# Designing a minibinder for the pocket of a fungal peptidylprolyl isomerase

A tryptophan lies in the aromatic pocket of this target, a peptidylprolyl isomerase from Dikarya, and our 90-residue minibinder sets a proline against it. All structures here are models, and each effect on binding is a computed judgment of the modelled interface, not a measurement.

Target: MGVTKTTHSEGTGAQPKQGDTVTIEYTGFLNDPSAPNQKGKQFDSSVGRGDFQTKIGVGQVIQGWDEGVPTMKVGEKATLYITSDYGYGARGFGNVIPPNSDLIFDVHLKNVR

Starting binder: QNEEDVYERQRREFIKVLKEMVEEEEDEEMKEILLFLIEELRKNPNKGPIKVLDDALSDEDFDRFIDRLAEYILKNNTSHGPYRFEKIKR

Predicted complex (target, then binder):
């Protein structure tokens, strides 16, 4: 399973469909098994920088988001655990994400339209 | 209205970044790639920006561009989103 989700606050709103535009607040961490909650180095965050908007399920974002976010409802706060093959794979992302990095995202699905 | 096509907003954001990268770039071949990408994004307003980048570049040039983009992101400490910065399988 390339992505798994742990829900912290259930949402009550709409669930995204493929091609919908989602609005998400997130913080992303490298997976570090020795760190508290496996959250290693933070590599990106929308907090304080404006929410992230994208069409979901259409290949604009990493596969872990394209598959994980549609399982959420508006209002939901969750953590996505993404294996490297559903992230940036063996290639990584330059010096931001090392090769073969598993990723952890705290996500808050704020809107779907 | 601000909730129209999100691709238009993403395209403008990507072009802003690409223009800043052009200003910093000293390698003429990379500069040509960056300028080409700006034009491809402008010419394809109905495609997602990641698909435009994937369609526009060979695997080799895509990898070179992505490496330079990562350097820019770290240098500027900017939020970059979980965009799929890898070639889409065909």
């Amino acid at each position: 399973m390339g992505v798994t989700k742990t829900t912290h606050s259930e949402g009550t709103g709409a669930q995204p469909k493929q091609g919908d535009t989602v609005t998400i607040e997130y913080t992303g961490f490298l997976n570090d098994p020795s760190a508290p909650n496996q959250k290693g180095k933070q590599f990106d965050s929308s907090v304080g920088r404006g929410d992230f908007q994208t069409k979901i399920g259409v290949g604009q974002v990493i596969q872990g988001w394209d598959e994980g976010v549609p399982t959420m409802k508006v209002g939901e706060k969750a953590t996505l655990y993404i294996t490297s093959d559903y992230g940036y794979g063996a290639r990584g992302f330059g010096n931001v994400i090392p090769p073969n990095s598993d990723l952890i995202f705290d996500v808050h699905l704020k809107n779907v339209r | 209205q601000n909730e129209e096509d999100v691709y238009e907003r993403q395209r403008r954001e990507f072009i802003k970044v690409l223009k800043e990268m052009v200003e910093e770039e000293e390698d003429e071949e990379m500069k040509e790639i960056l300028l080409f990408l700006i034009e491809e994004l402008r010419k394809n307003p109905n495609k997602g920006p990641i698909k435009v980048l994937d369609d526009a570049l060979s695997d080799e040039d895509f990898d070179r561009f992505i490496d330079r983009l990562a350097e820019y992101i770290l240098k500027n400490n900017t939020s970059h989103g979980p965009y799929r910065f890898e070639k889409i399988k065909r």

The binder's S79–F85 loop crosses the pocket, with P82 meeting the target's Y26, F52, V61, W65 and F105. Binder helix 1 lies along the target's Q53–K55 strand, and helix 4 covers its R91–V96 loop. Each round edits the parent sequence, the best binder so far.

## 1. G48->V

G48->V brings a large predicted loss. This binder loop glycine only grazes the target's Q60. Valine makes fuller contact, but the binder's E3 and E4 leave target R113. The loop may need glycine's backbone freedom.

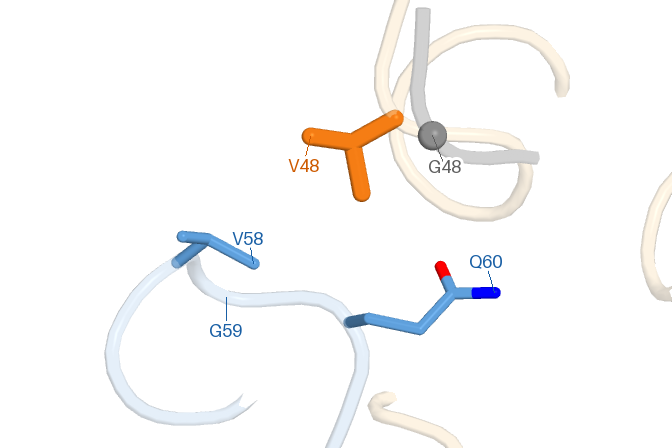
G48->V near target V58, G59 and Q60, with the old side chain gray, the new one orange and target residues blue. Here and below, any dashes link polar atoms that lie close in one sampled model; the text follows the consensus of the predictions, so the two can differ.

## 2. F85->L

F85->L is predicted to be damaging. Both side chains reach from the pocket loop to the target's Y88 and F93, so the partners are unchanged. A flat ring probably fits these aromatics better than a smaller, branched leucine.

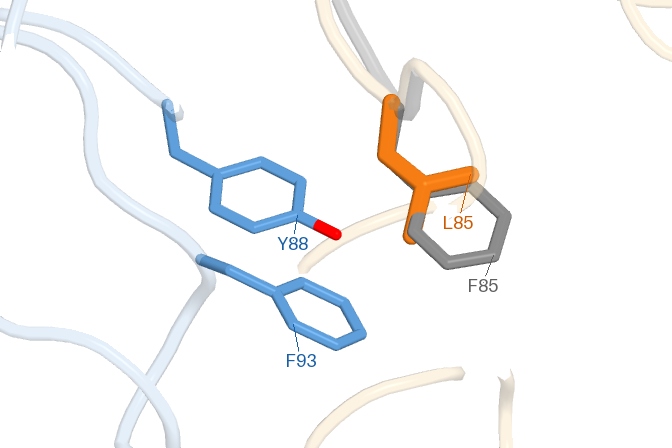
F85->L with target Y88 and F93.

## 3. E3->A/E4->L/F85->L

E3->A/E4->L/F85->L is predicted to bind more weakly. Near the binder's N-terminus, A3 gives up contact with target R113 and L4 loses the backbone hydrogen bond to it. Since F85->L is unfavorable alone, the cost of these other edits is unclear.

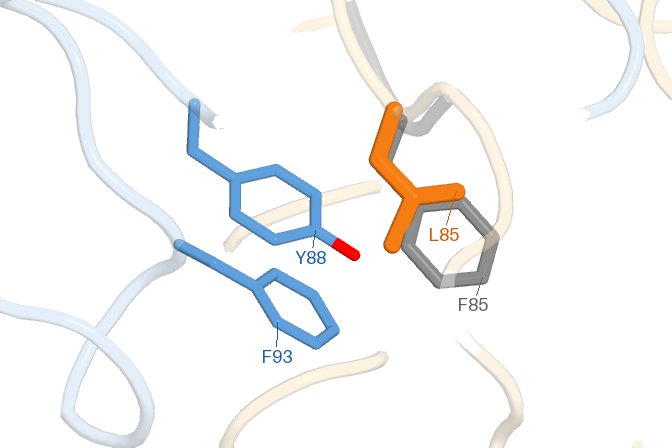
F85->L beside target Y88 and F93.

## 4. R9->N/G48->D/P82->W

R9->N/G48->D/P82->W is predicted to destabilize the complex severely. N9 drops helix 1's side-chain hydrogen bond to target Q53, while D48 gains one to target Q60. W82 reaches additional pocket residues, including F43 and Y88, but abandons F52 and V61. Proline's compact ring may fit better, though R113 contacts also vanish, as they did when G48 alone changed.

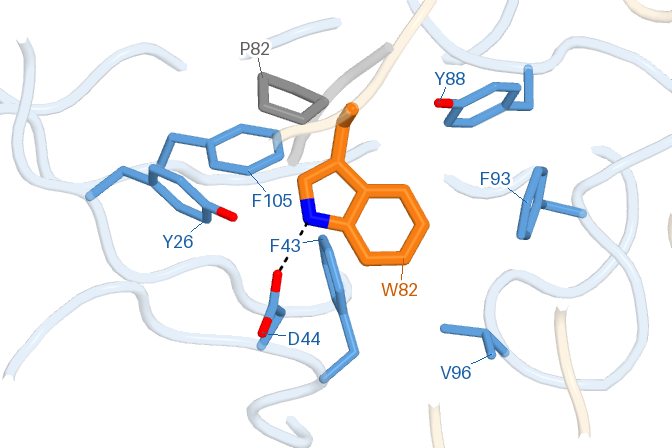
P82->W among target Y26, F43, D44, Y88, F93, V96 and F105.

## 5. K51->Y/S79->D/Y83->T

With K51->Y/S79->D/Y83->T, the predicted loss is large. The model cannot place this binder reliably, so only the old contacts guide us. K51 in helix 3 skims target Q60, S79 hydrogen-bonds to target D44, and Y83 rests against target F52. An aspartate beside D44 could be repelled, and threonine lacks Y83's ring.

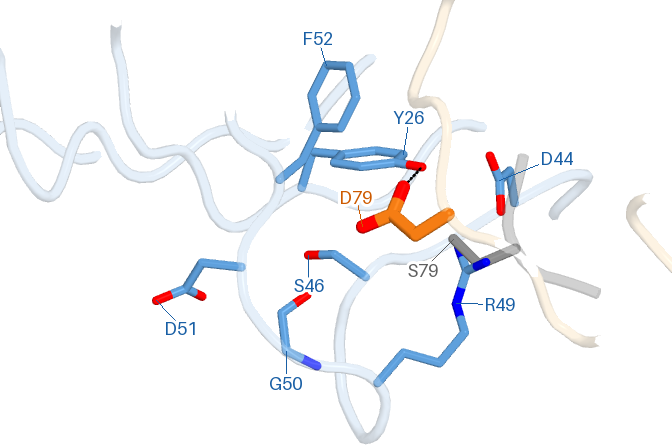
S79->D with target Y26, D44, S46, R49 and nearby residues.

## 6. I50->L/H80->I/F85->Y

The model predicts a loss for I50->L/H80->I/F85->Y. L50 retains the contacts with target Q60, and Y85 those with Y88 and F93. In the pocket loop, I80 trades histidine's hydrogen bond to the target's F43 backbone for nonpolar contact. Binder helix 4 also loosens its hold on target R91 and G94, and no single edit can be blamed.

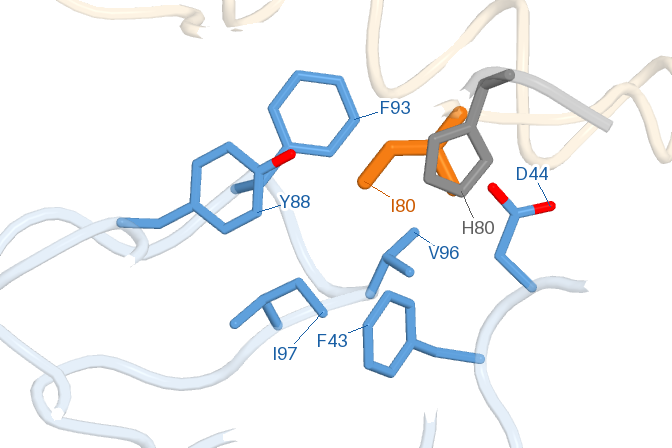
H80->I near target F43, D44, Y88, F93, V96 and I97.

## 7. D5->E/R9->H/Y83->T

D5->E/R9->H/Y83->T is predicted to be highly damaging. E5 loses a marginal contact with target K55, and H9 makes no bond to target Q53. T83 preserves the backbone hydrogen bond to target Y88 but no longer reaches F52. Both variants carrying T83 fare badly, suggesting that the ring matters, although neither isolates it.

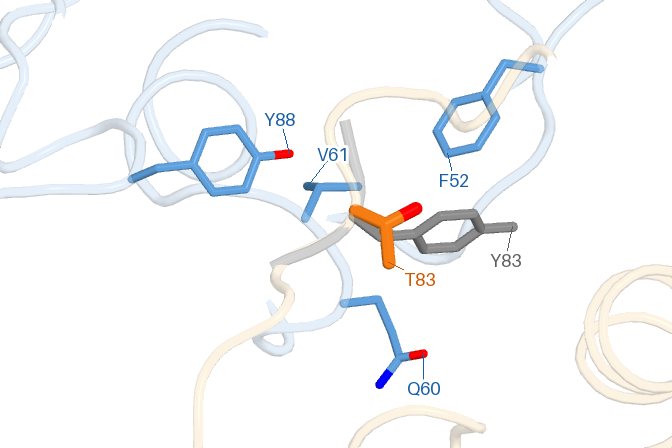
Y83->T with target F52, Q60, V61 and Y88.

## 8. I66->M

I66->M is predicted to weaken binding. Either residue touches target F93 from helix 4, while the binder's distant N-terminus loses R113. The local contacts do not explain the result; perhaps the stiffer isoleucine seats the helix better.

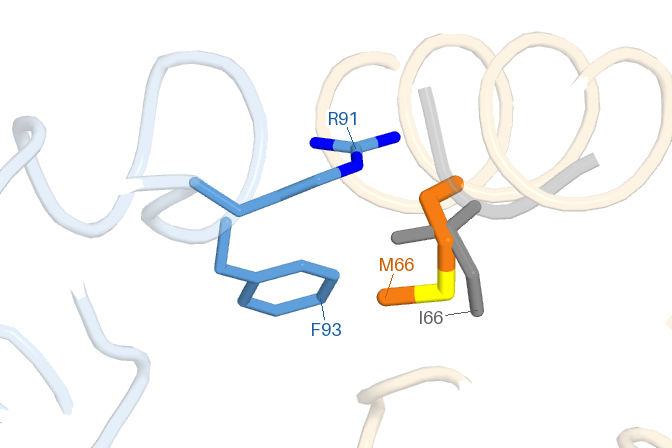
I66->M beside target R91 and F93.

## 9. E3->M/I50->F/R84->E

A large predicted loss follows E3->M/I50->F/R84->E, and the binder's placement becomes too uncertain to read. In the parent sequence, E3 touches target R113, I50 meets Q60, and R84 pairs with the Q60 backbone while leaning on V61. Extra bulk at 50 or charge reversal at 84 might disturb this edge of the pocket.

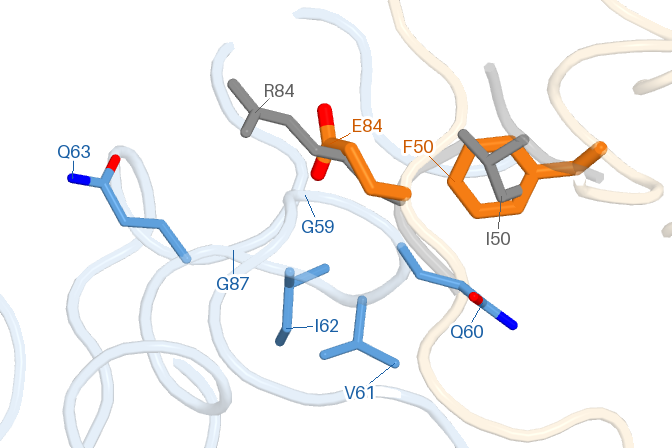
R84->E and I50->F near target G59–Q63 and G87.

## 10. I50->M/K51->Y/T78->I

I50->M/K51->Y/T78->I is predicted to stabilize the complex and becomes the parent sequence. M50 keeps isoleucine's contacts with target Q60. Where lysine hardly engaged, Y51 lies against target G59 and hydrogen-bonds to the V58 backbone, a natural use of a ring and hydroxyl on exposed main chain. I78 stays peripheral, though neighboring N77 gains a hydrogen bond to target R49.

Y51 is a plausible contributor, but the edits arrive together. Its presence here suggests that round 5 suffered from its other edits.

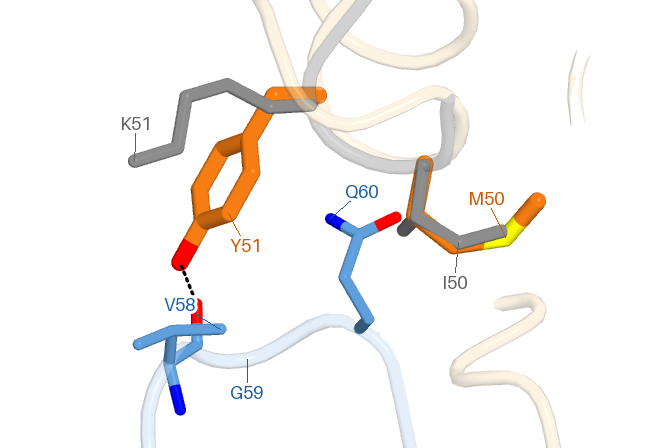
I50->M and K51->Y against target V58, G59 and Q60.

## 11. I73->Q/S79->A/R90->H

I73->Q/S79->A/R90->H is predicted to bind far more weakly. Polar Q73 in helix 4 largely withdraws from target F93. A79 still touches target R49 but, lacking a hydroxyl, forfeits the hydrogen bonds to D44 and the S45 backbone. Binder position 90 has no lasting contact either way, so the first two edits are the likelier causes.

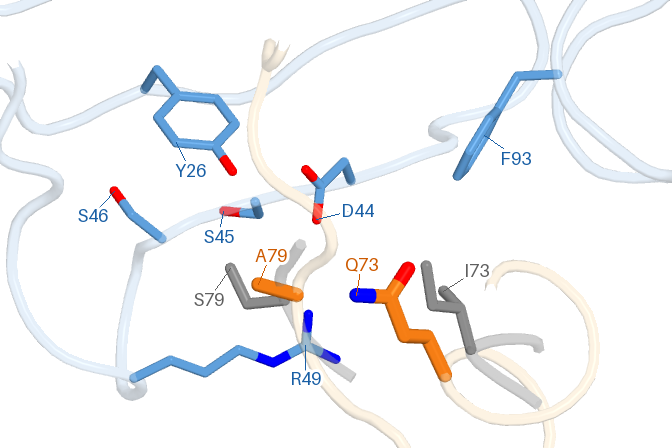
S79->A and I73->Q with target Y26, D44, S45, S46, R49 and F93.

## 12. Y7->N

For Y7->N, the prediction is a loss. Tyrosine extends from helix 1 to the target's K55 and Q60, whereas asparagine only brushes K55. Binder Q10 gains a hydrogen bond to Q60, apparently too little to replace the ring's surface.

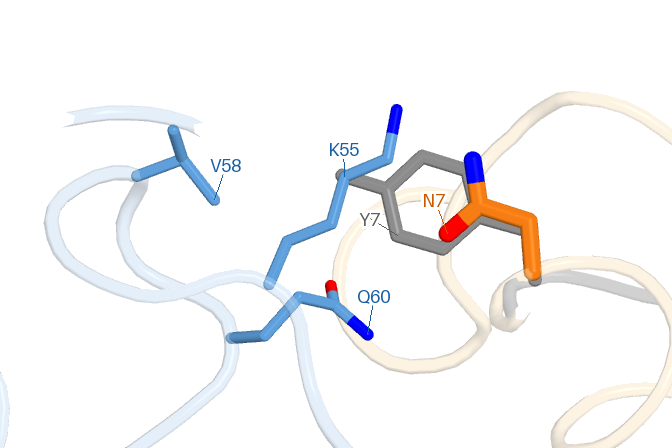
Y7->N near target K55, V58 and Q60.

## 13. E4->Q/Q10->Y/E71->H

E4->Q/Q10->Y/E71->H is predicted to be strongly destabilizing. Q4 releases target R113, and H71 remains as marginal to target N95 as glutamate was. Y10 keeps the bond to the target's Q53 backbone and meets F52, but loses the bond to T54. Binder M50 also loses its hydrogen bond to Q60, so the bulkier ring may shift the fit.

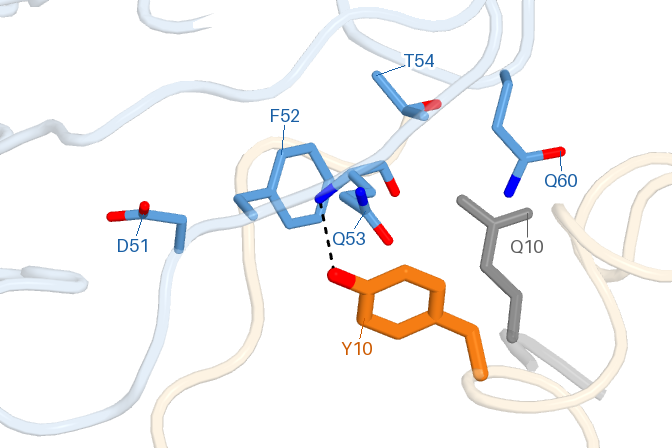
Q10->Y beside target D51–T54 and Q60.

## 14. E3->R/V6->I/Y7->F

E3->R/V6->I/Y7->F is predicted to be damaging. I6 retains the target's T21 and Q53–K55, and F7 retains K55 and Q60. R3, however, puts a positive charge near target R113, which glutamate only skirted in this parent. Repulsion is a reasonable suspect, though subtler helix 1 effects remain possible.

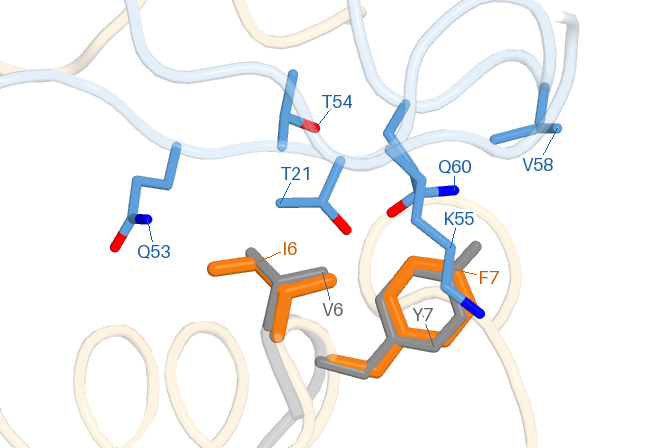
V6->I and Y7->F with target T21, Q53–K55, V58 and Q60.

## 15. E86->Y

E86->Y gives a predicted gain and is carried into the parent sequence. Glutamate, just past the pocket loop's F85, makes only glancing contact with target G87–G89. Tyrosine settles against target Y88, probably extending the aromatic cluster at the rim.

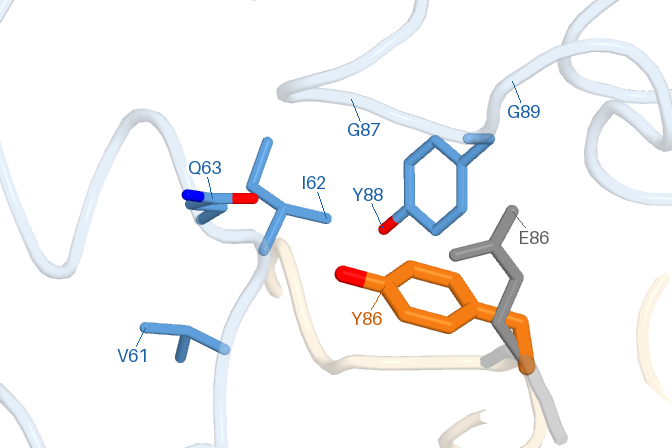
E86->Y near target V61–Q63 and G87–G89.

## 16. E3->L

E3->L is predicted to be tolerated, with no clear change, so the parent sequence stays. In this parent E3 forms a salt bridge with target R113; leucine loses it but maintains contact. The charge pair therefore seems dispensable.

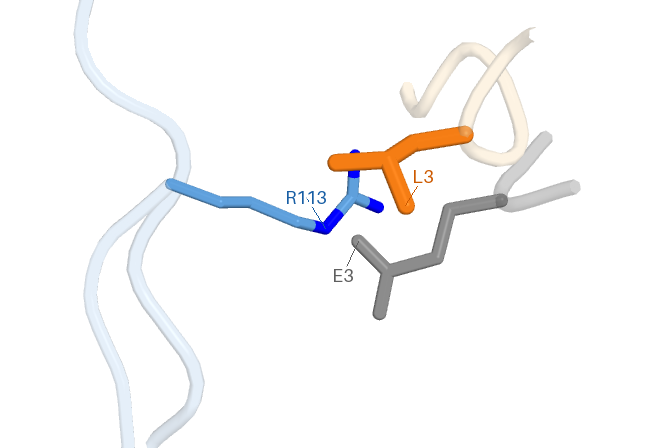
E3->L beside target R113.

## What this target wants

The best design carries I50->M/K51->Y/T78->I/E86->Y. Its modelled interface is confident, and it is predicted to bind much more tightly than the start.

Final binder: QNEEDVYERQRREFIKVLKEMVEEEEDEEMKEILLFLIEELRKNPNKGPMYVLDDALSDEDFDRFIDRLAEYILKNNISHGPYRFYKIKR

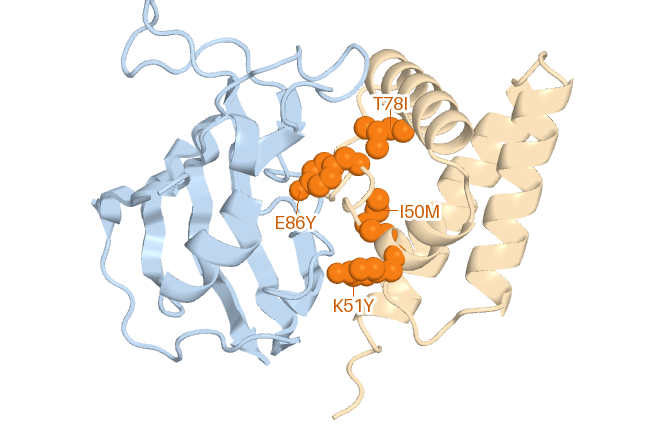
The final complex, with the target pale blue, the binder pale orange and side chains changed from the start as orange spheres.

The predictions favor keeping the binder's pocket loop: P82 against target W65, and a small hydrogen-bond donor, S79, beside target D44. Around it they favor aromatics, with Y83 at target F52, F85 at Y88 and F93, and Y86 at Y88. Single edits support the rings at 85 and 86; the case for 79, 82 and 83 rests on combined edits.

Beyond the pocket, they favor the binder's branched, nonpolar I66 and I73 against target F93, and a ring at 7 over target K55 and Q60. The M50 and Y51 pairing suits the target's V58–Q60 loop, and Q10 supplies hydrogen bonds to its Q53–T54 strand. The models argue against replacing binder G48 or shrinking the interface aromatics and, less firmly, against placing like charges beside target D44 or R113.